User: The target is FlgA, the flagella basal body P-ring formation protein from Rhodobacterales: MQRLVLLCLAAFLAAPPARAGTVVPARPIRGQSILTAGDLTLSDADTPGALSSIEEAVGKEAKVTLYTGRPILVNQIGEPALVERNQLVRMTYADGRLSITAEGRALDRAGVGEEVRVMNLTSRQVVTGQVTPRGGVMVAR

The starting nanobody, numbered sequentially along its chain, is: DVQLVESGGGLVQPGGSLRLSCAASESISGIIFLAWYRQGPGEQRELVAVINSGGLTDYADSVKGRFTISRDNAKNMVYLLMSNLRPEDTAVYYCNRKTTGPWGQGTQVTVSS

The predicted pose of the binder on its target:
């Protein structure tokens, strides 16, 4: 009555990922454009830091121009911009117990969850923060 | 590479509550931003909550006032407390430090009567 139930258990933990292809552009992709499935294909190359899933790339923004046949690195794509350069944004600071807001001007183009430099419009100081889901900026410290 | 494993999903009635957990394979105290994402059937993955190393949080409008993100650096855990759940909160929930992956398996939350 010793069934091979143990074989089923091992498959859950050790399932290898699909064969690692590298995502490459099928044609040149301009910076700031949104990736579509038709822009992308798989190559047999295995490049460290390269994207391996077309599904994960579709809907992301090219952060730089991407060239046909060259591996797309994970850091060359990101979220579609939610904050544009020179856009007015709400900045939020924390001092552990208090939440303070101020107005700032974004100095970089950035999407949700990405880092952005912001100039505080009152103090004129430049700080780094993260773009929030609502289009504000959460200051790193 | 920090691996993040989601858990705590399940079936819950509308108006109910769930707490999701995200266990990290390494210390999270040096990770400045941690977040919860969700992906509903046929939808794009969306960021729903973010927390920084100083404890500052922000939320998508659709969940603000109902969801609370927290982090416990001593336990290497990130949590999402979900209250007053609605059918539209049905999704696979993921935690991550990056917007582009890699993504874990996620944890399914289903809100249905």
């Amino acid at each position: 009555m010793q069934r091979l139930v143990l074989l089923c258990l091992a498959a859950f933990l050790a399932a290898p990922p699909a064969r690692a292809g590298t995502v490459v552009p099928a044609r040149p992709i301009r910076g700031q454009s949104i990736l579509t499935a038709g822009d992308l294909t798989l190559s047999d190359a295995d490049t460290p830091g390269a994207l391996s899933s077309i599904e994960e790339a579709v809907g992301k923004e090219a952060k730089v121009t991407l060239y046909t046949g060259r591996p797309i690195l994970v850091n060359q794509i990101g979220e579609p911009a939610l904050v544009e350069r020179n856009q007015l944004v709400r900045m939020t600071y924390a001092d552990g117990r208090l939440s303070i807001t101020a107005e700032g001007r974004a100095l970089d183009r950035a999407g949700v969850g990405e880092e952005v430099r912001v100039m505080n419009l009152t103090s004129r100081q430049v700080v780094t923060g993260q773009v929030t889901p609502r289009g504000g900026v959460m200051v790193a410290r | 590479d920090v691996q993040l494993v989601e858990s705590g999903g399940g079936l819950v009635q509308p108006g109910g509550s769930l707490r999701l957990s995200c266990a990290a394979s390494e210390s999270i105290s040096g990770i400045i931003f941690l977040a919860w994402y969700r992906q509903g059937p046929g939808e794009q993955r969306e960021l729903v909550a973010v927390i920084n190393s100083g404890g500052l949080t922000d939320y998508a409008d659709s969940v603000k006032g109902r969801f609370t993100i927290s982090r416990d650096n001593a336990k290497n855990m990130v949590y999402l407390l979900m209250s007053n759940l609605r059918p539209e909160d049905t999704a696979v929930y993921y935690c991550n430090r990056k917007t582009t992956g890699p993504w874990g398996q996620g944890t399914q939350v289903t809100v249905s009567s």

Every structure and every reported change in binding is a computational estimate, not a measurement.

Sort the binder mutation F33->S by its prediction: stronger binder, weaker binder, or no change.

Model: Weaker binder. In CDR1, F33 rests against the target's strand residues Q130 and M138. The serine mutant cannot be placed reliably on the target, probably because a small polar group cannot replace the ring's broad nonpolar surface. The starting design remains the parent.

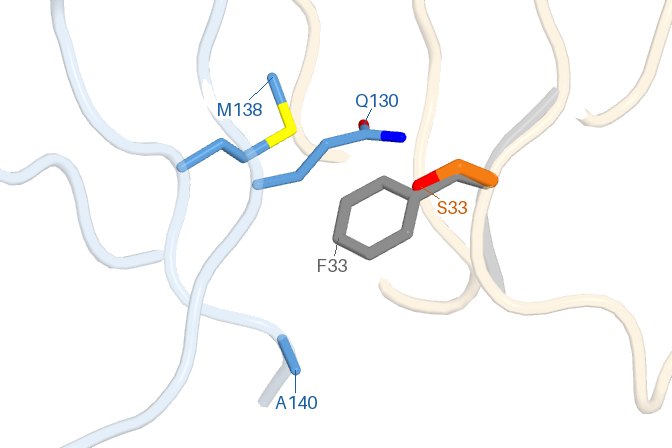
F33->S is overlaid on the parent's pose near target Q130 and M138, with the old side chain gray, the new one orange and target residues blue. Each close-up shows one of several predicted models, with close polar atoms joined by dashes; a bond that most other predictions lack is treated as absent in the text.

User: True or false: with F33->Y and L56->R, predicted binding falls below the parent's.

Model: True, it falls. In the parent's CDR2, L56 covers target T92, Y93, A94 and M138. Arginine brings charge to that largely nonpolar patch, while tyrosine adds a hydroxyl to the CDR1 ring. The mutant's placement is uncertain, and either mutation could be responsible.

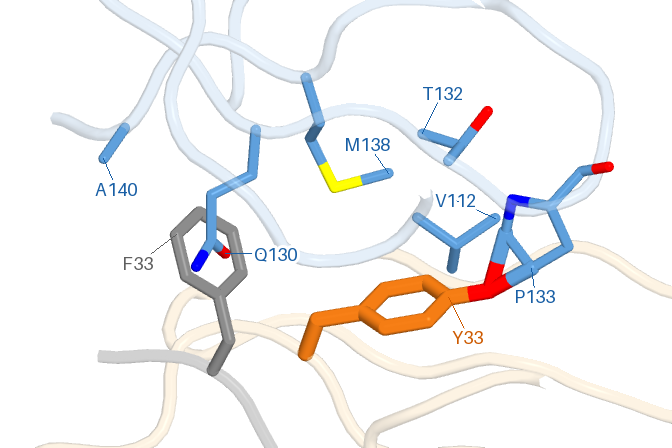
F33->Y is shown with target Q130, T132, P133 and M138.

User: Tell me what F33->Q does to predicted affinity.

Model: Lowers it, with no dependable model of the complex. Glutamine is longer than serine but polar and flexible, so reach alone does not seem to replace a flat ring against target Q130 and M138.

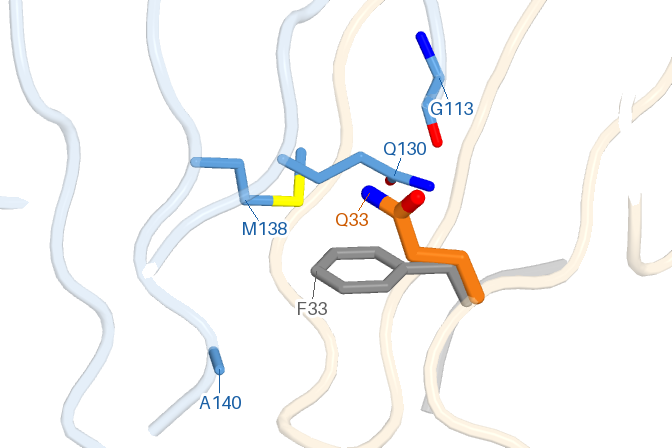
F33->Q is overlaid on the parent's pose beside target G113, Q130 and M138.

User: Are I32->L and F33->H together expected to improve or spoil binding?

Model: To spoil it, and the binding position becomes uncertain. In the parent's CDR1, I32 only grazes target A140. Histidine keeps a ring at 33, but a smaller, more polar one that may suit target M138 less well. The two effects cannot be separated.

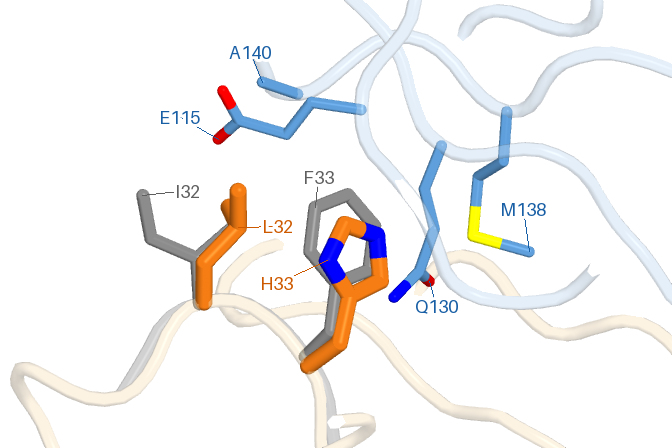
I32->L and F33->H are overlaid on the parent's pose near target Q130, M138 and A140.

User: Is modelled binding gained or reduced with L56->K?

Model: Reduced, and no clear binding arrangement emerges. Leucine's snug fit against target T92, Y93, A94 and M138 is probably hard to match with a flexible chain whose charged tip needs water. The starting design is still the parent.

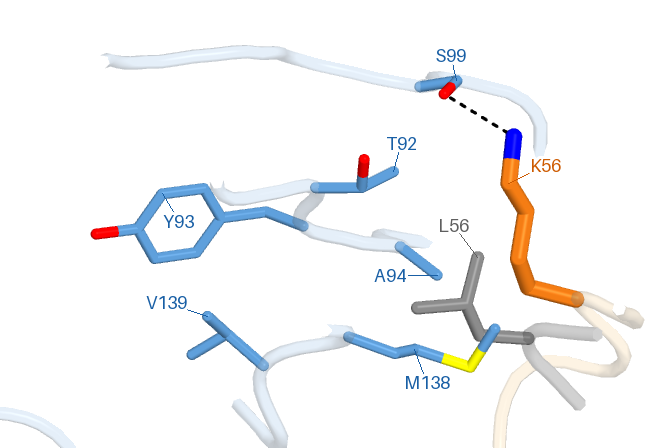
L56->K is shown with target T92, Y93, A94 and M138.

User: Where does the prediction put T99->P: stronger, weaker, or unchanged?

Model: Much stronger. In CDR3, both threonine and proline lie against target E79 and G113, so the contacts don't explain the gain. Proline restricts the backbone and may hold the loop in a shape that fits. This mutant becomes the parent.

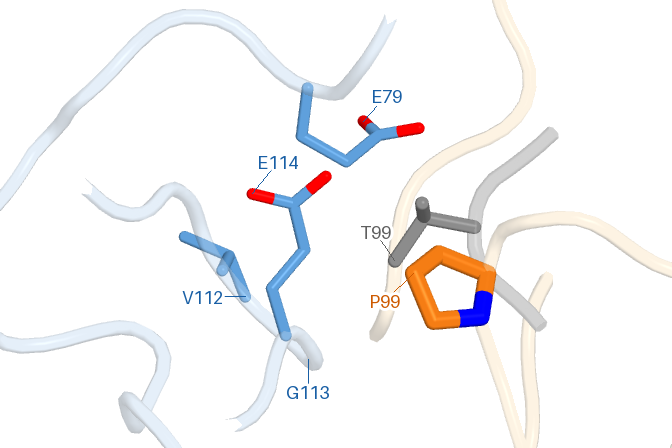
T99->P is shown with target E79, V112, G113 and E114.

User: True or false: I32->S with L56->F is predicted to bind less well than this parent.

Model: True, less well. Binder residue 32 touches target A140 either way. At 56, phenylalanine keeps target T92, S99 and M138 but loses Y93, while binder F33 picks up target V139. The ring may fit less neatly than leucine, though the serine could also contribute. Neither is kept.

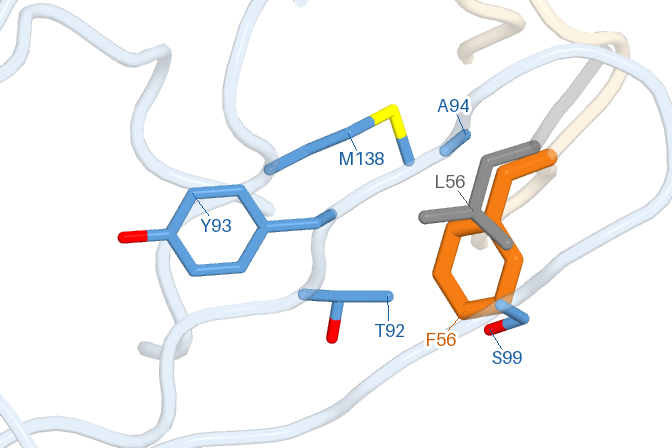
L56->F is shown with target T92, Y93, A94, S99 and M138.

User: What does N52->L do to computed affinity?

Model: Lowers it sharply. N52 in CDR2 sits against target M138 and hydrogen-bonds to the backbone of V139. Leucine is similar in size but cannot make that bond, which likely helps anchor the loop. The mutant has no reliable placement and is dropped.

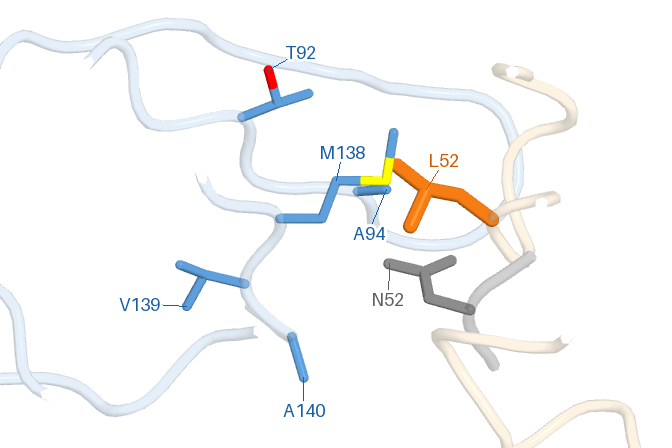
N52->L is shown with target A94, M138, V139 and A140.

User: Does G54->E tend to improve or spoil binding in the predictions?

Model: It tends to improve it. Glycine in CDR2 hardly reaches target A94, whereas glutamate settles against it. No salt bridge appears, so the benefit may come from the added side chain covering more surface. E54 joins P99 in the parent.

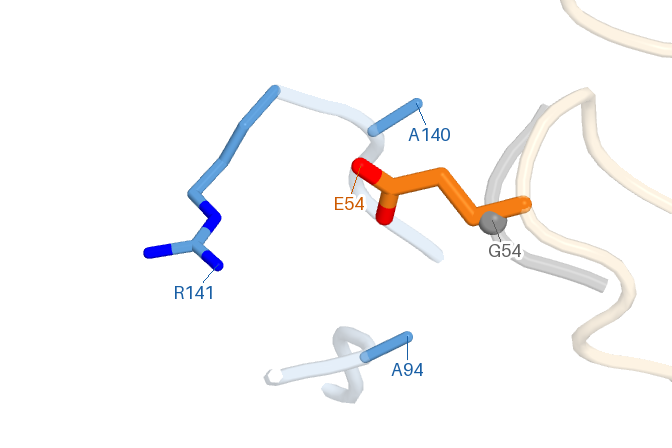
G54->E is shown with target A94, A140 and R141.

User: With K98->R, is predicted binding gained or reduced?

Model: Reduced. Neither side chain at this CDR3 position makes lasting contact with the target, and both are positive. The contacts offer no explanation, and K98 stays.

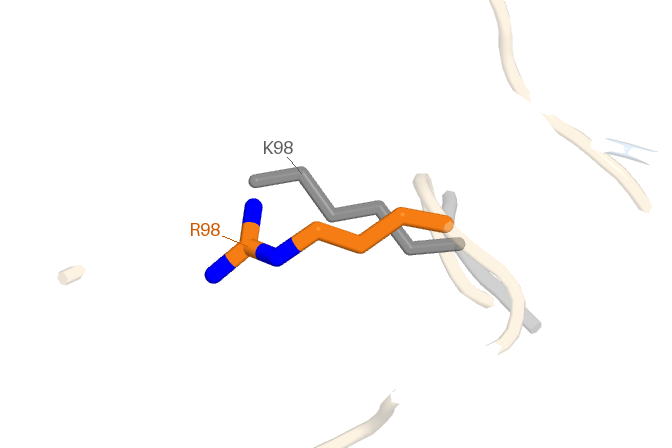
K98->R is shown with no target residue close enough to draw.

User: Classify F33->L as a predicted stronger binder, weaker binder, or no change.

Model: A much weaker binder. Leucine touches target G113 instead of Q130 and M138, and the whole nanobody shifts. Binder R45 loses its salt bridge to target E56, L47 leaves target V112, and N52 loses its bond to target V139.

New contacts do not compensate: binder I32 meets target Q130, L47 meets target R134, and D58 pairs with target R90. Being hydrophobic seems insufficient at 33, where phenylalanine's shape may set the binder's orientation.

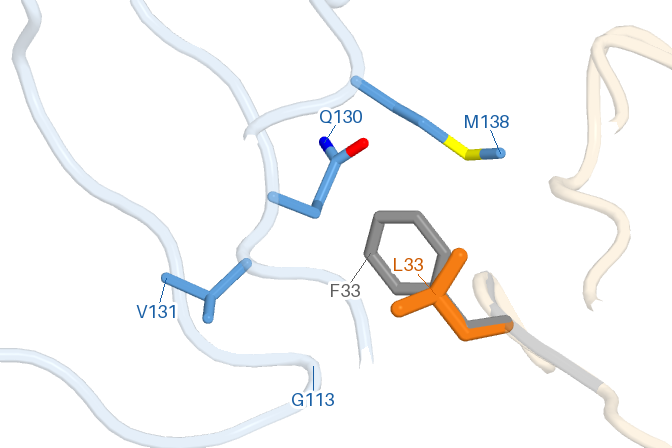
F33->L is shown with the parent overlaid on the new pose, near target G113, Q130 and M138.

User: True or false: D58->I lowers predicted binding relative to the parent.

Model: True, it lowers it. D58 in CDR2 hydrogen-bonds to target T132 and forms a salt bridge with R134. Isoleucine touches target T132 and M138 but can make neither bond. Binder V50 gains contact with target M138, while binder K64 loses R134. The polar links appear more valuable than the added nonpolar contact, so D58 stays.

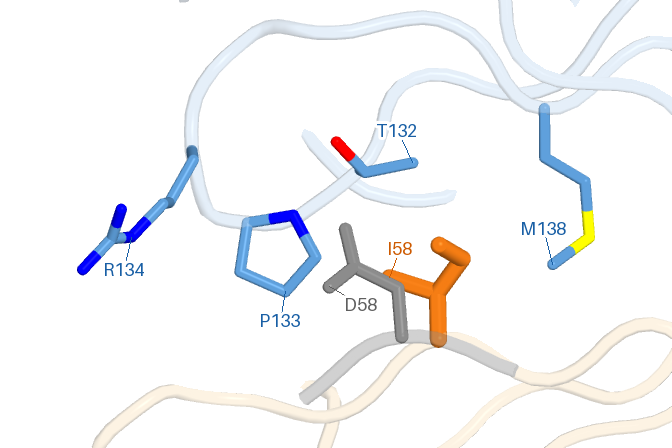
D58->I is shown with target T132, P133, R134 and M138.

User: Tell me how V50->T with T100->S affects predicted affinity.

Model: Raises it. V50 in CDR2 only brushes target Q130, P133 and M138. Threonine has nearly the same shape, and its hydroxyl hydrogen-bonds to Q130. Residue 100 in CDR3 has no persistent target contact before or after. The new bond is a plausible cause, but neither mutation is tested alone. Both enter the parent.

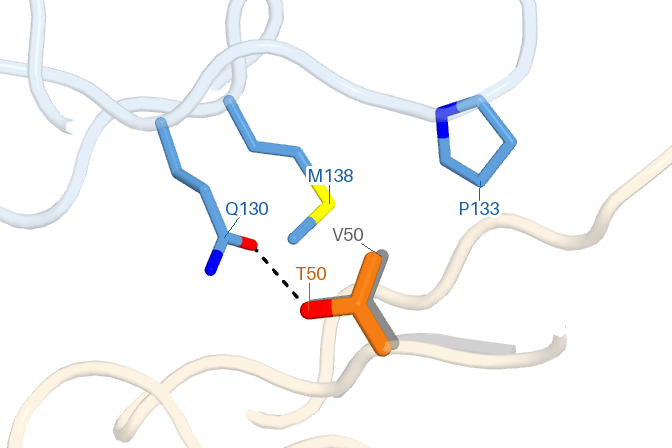
V50->T is shown with target Q130, P133 and M138.

User: Would G30->S with K98->R improve or spoil modelled binding?

Model: It seems to do neither. These CDR1 and CDR3 positions make no consistent target contact in either form. K98->R alone does worse on an earlier parent, but the different background means serine cannot be credited with a rescue. The parent stays as it is.

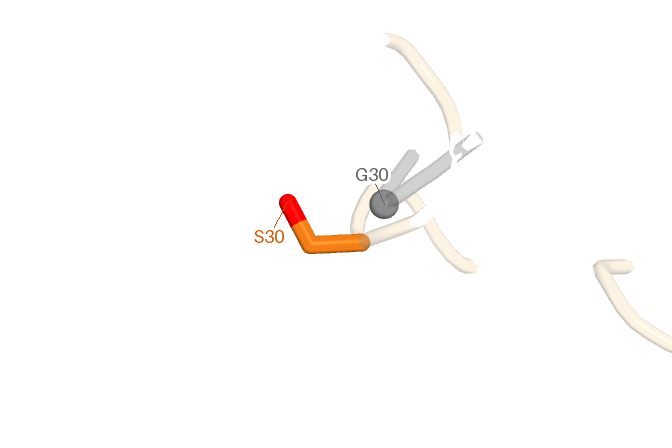
G30->S is shown with no target residue close enough to draw.

User: Is computed binding gained or reduced with P99->R?

Model: Greatly reduced. The parent's proline nestles against target E79, G113 and E114. Arginine forms a salt bridge with E79 and a hydrogen bond to the V112 backbone, but also approaches the target's positive K60. Repulsion and a looser CDR3 may outweigh the new bonds, so P99 stays.

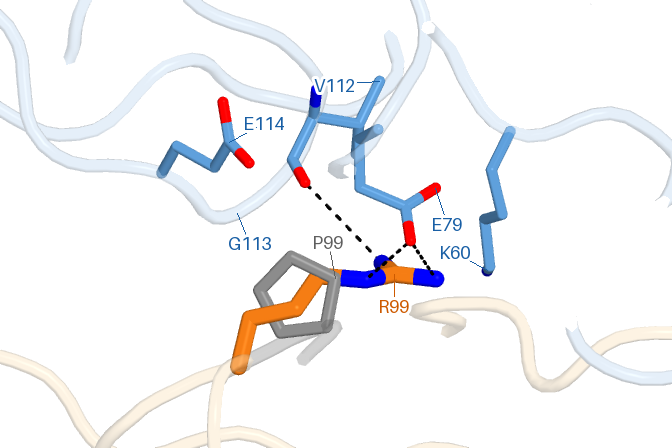
P99->R is shown with target K60, E79, V112, G113 and E114.

User: Sort P99->W by predicted binding: stronger, weaker, or no change.

Model: Weaker. Tryptophan spreads over target K60, I77, G78, E79 and E114 and hydrogen-bonds to E114, but leaves G113. Target R134 also switches its salt bridge from binder D61 to D58. Since threonine, arginine and tryptophan all trail proline, a compact, constrained loop probably matters more here than extra contact.

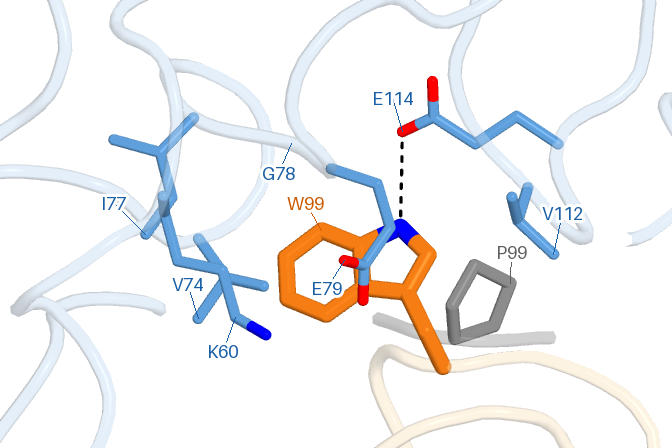
P99->W is shown with target K60, I77, G78, E79 and E114.

User: True or false: with N52->Q, the binder is predicted to fall short of the parent.

Model: True, by a wide margin. Glutamine still touches target M138, but the hydrogen bond to the V139 backbone disappears, and binder L56 loses its contact with M138. Leucine lacks the amide, and glutamine carries it one carbon farther out, which suggests the site needs both asparagine's chemistry and its length.

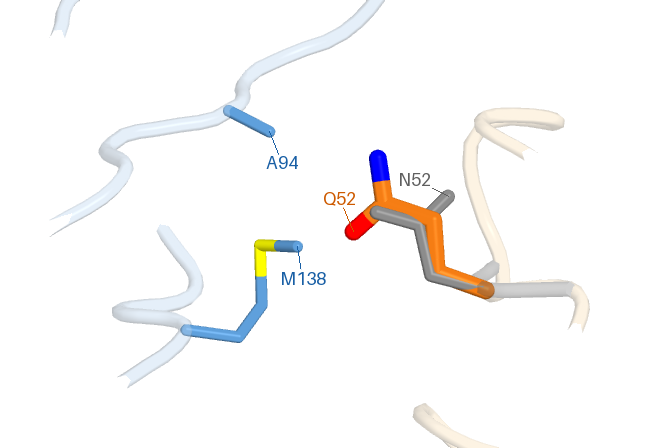
N52->Q is shown with the parent overlaid on the new pose, beside target A94 and M138.

User: What do F33->I and S53->G do to expected affinity?

Model: Lower it greatly, leaving no trustworthy placement. The parent's F33 lies across target G129, Q130 and M138, while S53 in CDR2 just skims target A140. Branched isoleucine lacks the flat face, and glycine may loosen CDR2. The loss fits the other replacements of F33, although glycine's share is unknown. Neither is kept.

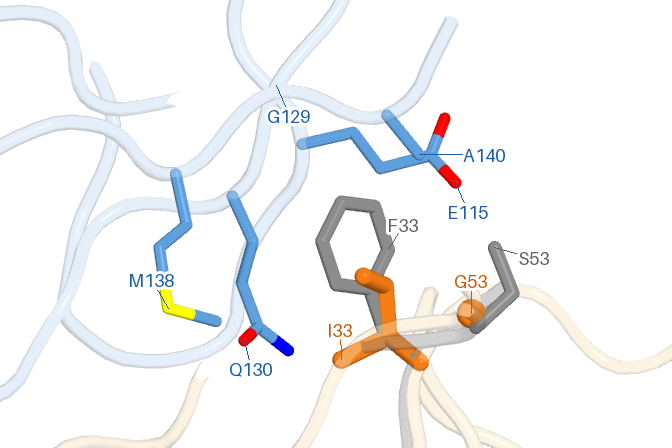
F33->I and S53->G are overlaid on the parent's pose near target G129, Q130, M138 and A140.

User: Which design comes out best overall?

Model: The one carrying T99->P, G54->E, V50->T and T100->S. It is predicted to bind far better than the start, and its interface is modelled with confidence.

Its sequence is: DVQLVESGGGLVQPGGSLRLSCAASESISGIIFLAWYRQGPGEQRELVATINSEGLTDYADSVKGRFTISRDNAKNMVYLLMSNLRPEDTAVYYCNRKPSGPWGQGTQVTVSS

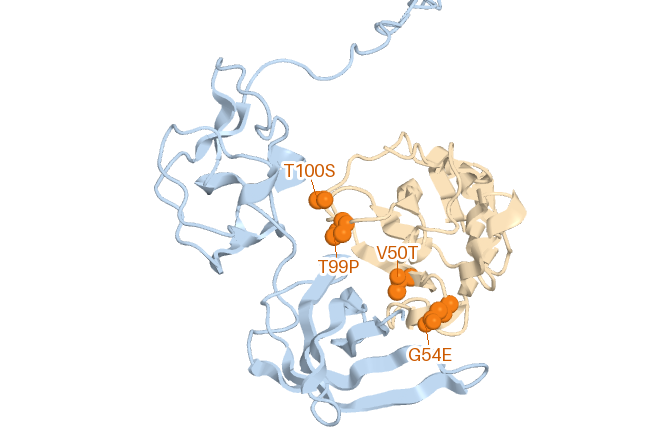
The whole final complex shows the target in pale blue, the binder in pale orange and the side chains that differ from the start as orange spheres.

User: What does this target want from a binder?

Model: The predictions favor close coverage of target M138 and its neighboring strands by three binder residues. Phenylalanine at 33 supplies a flat nonpolar face, leucine at 56 fits the T92 to A94 stretch, and asparagine at 52 reaches the V139 backbone.

Around them, the models favor aspartate at 58 for target T132 and R134, glutamate at 54 against target A94 and A140, and proline at 99 against target E79, G113 and E114. Threonine at 50 offers target Q130 a hydrogen bond, though its gain comes paired with S100. The framework adds salt bridges from R45 to target E56 and from D61 to target R134, plus nonpolar contact from L47 to target V112 and P133. No mutation tests those three directly.

The predictions argue against replacing F33 or N52 even with similar residues, putting positive charge at 56, making 58 hydrophobic, or exchanging P99 for a large side chain, even one that makes more contacts.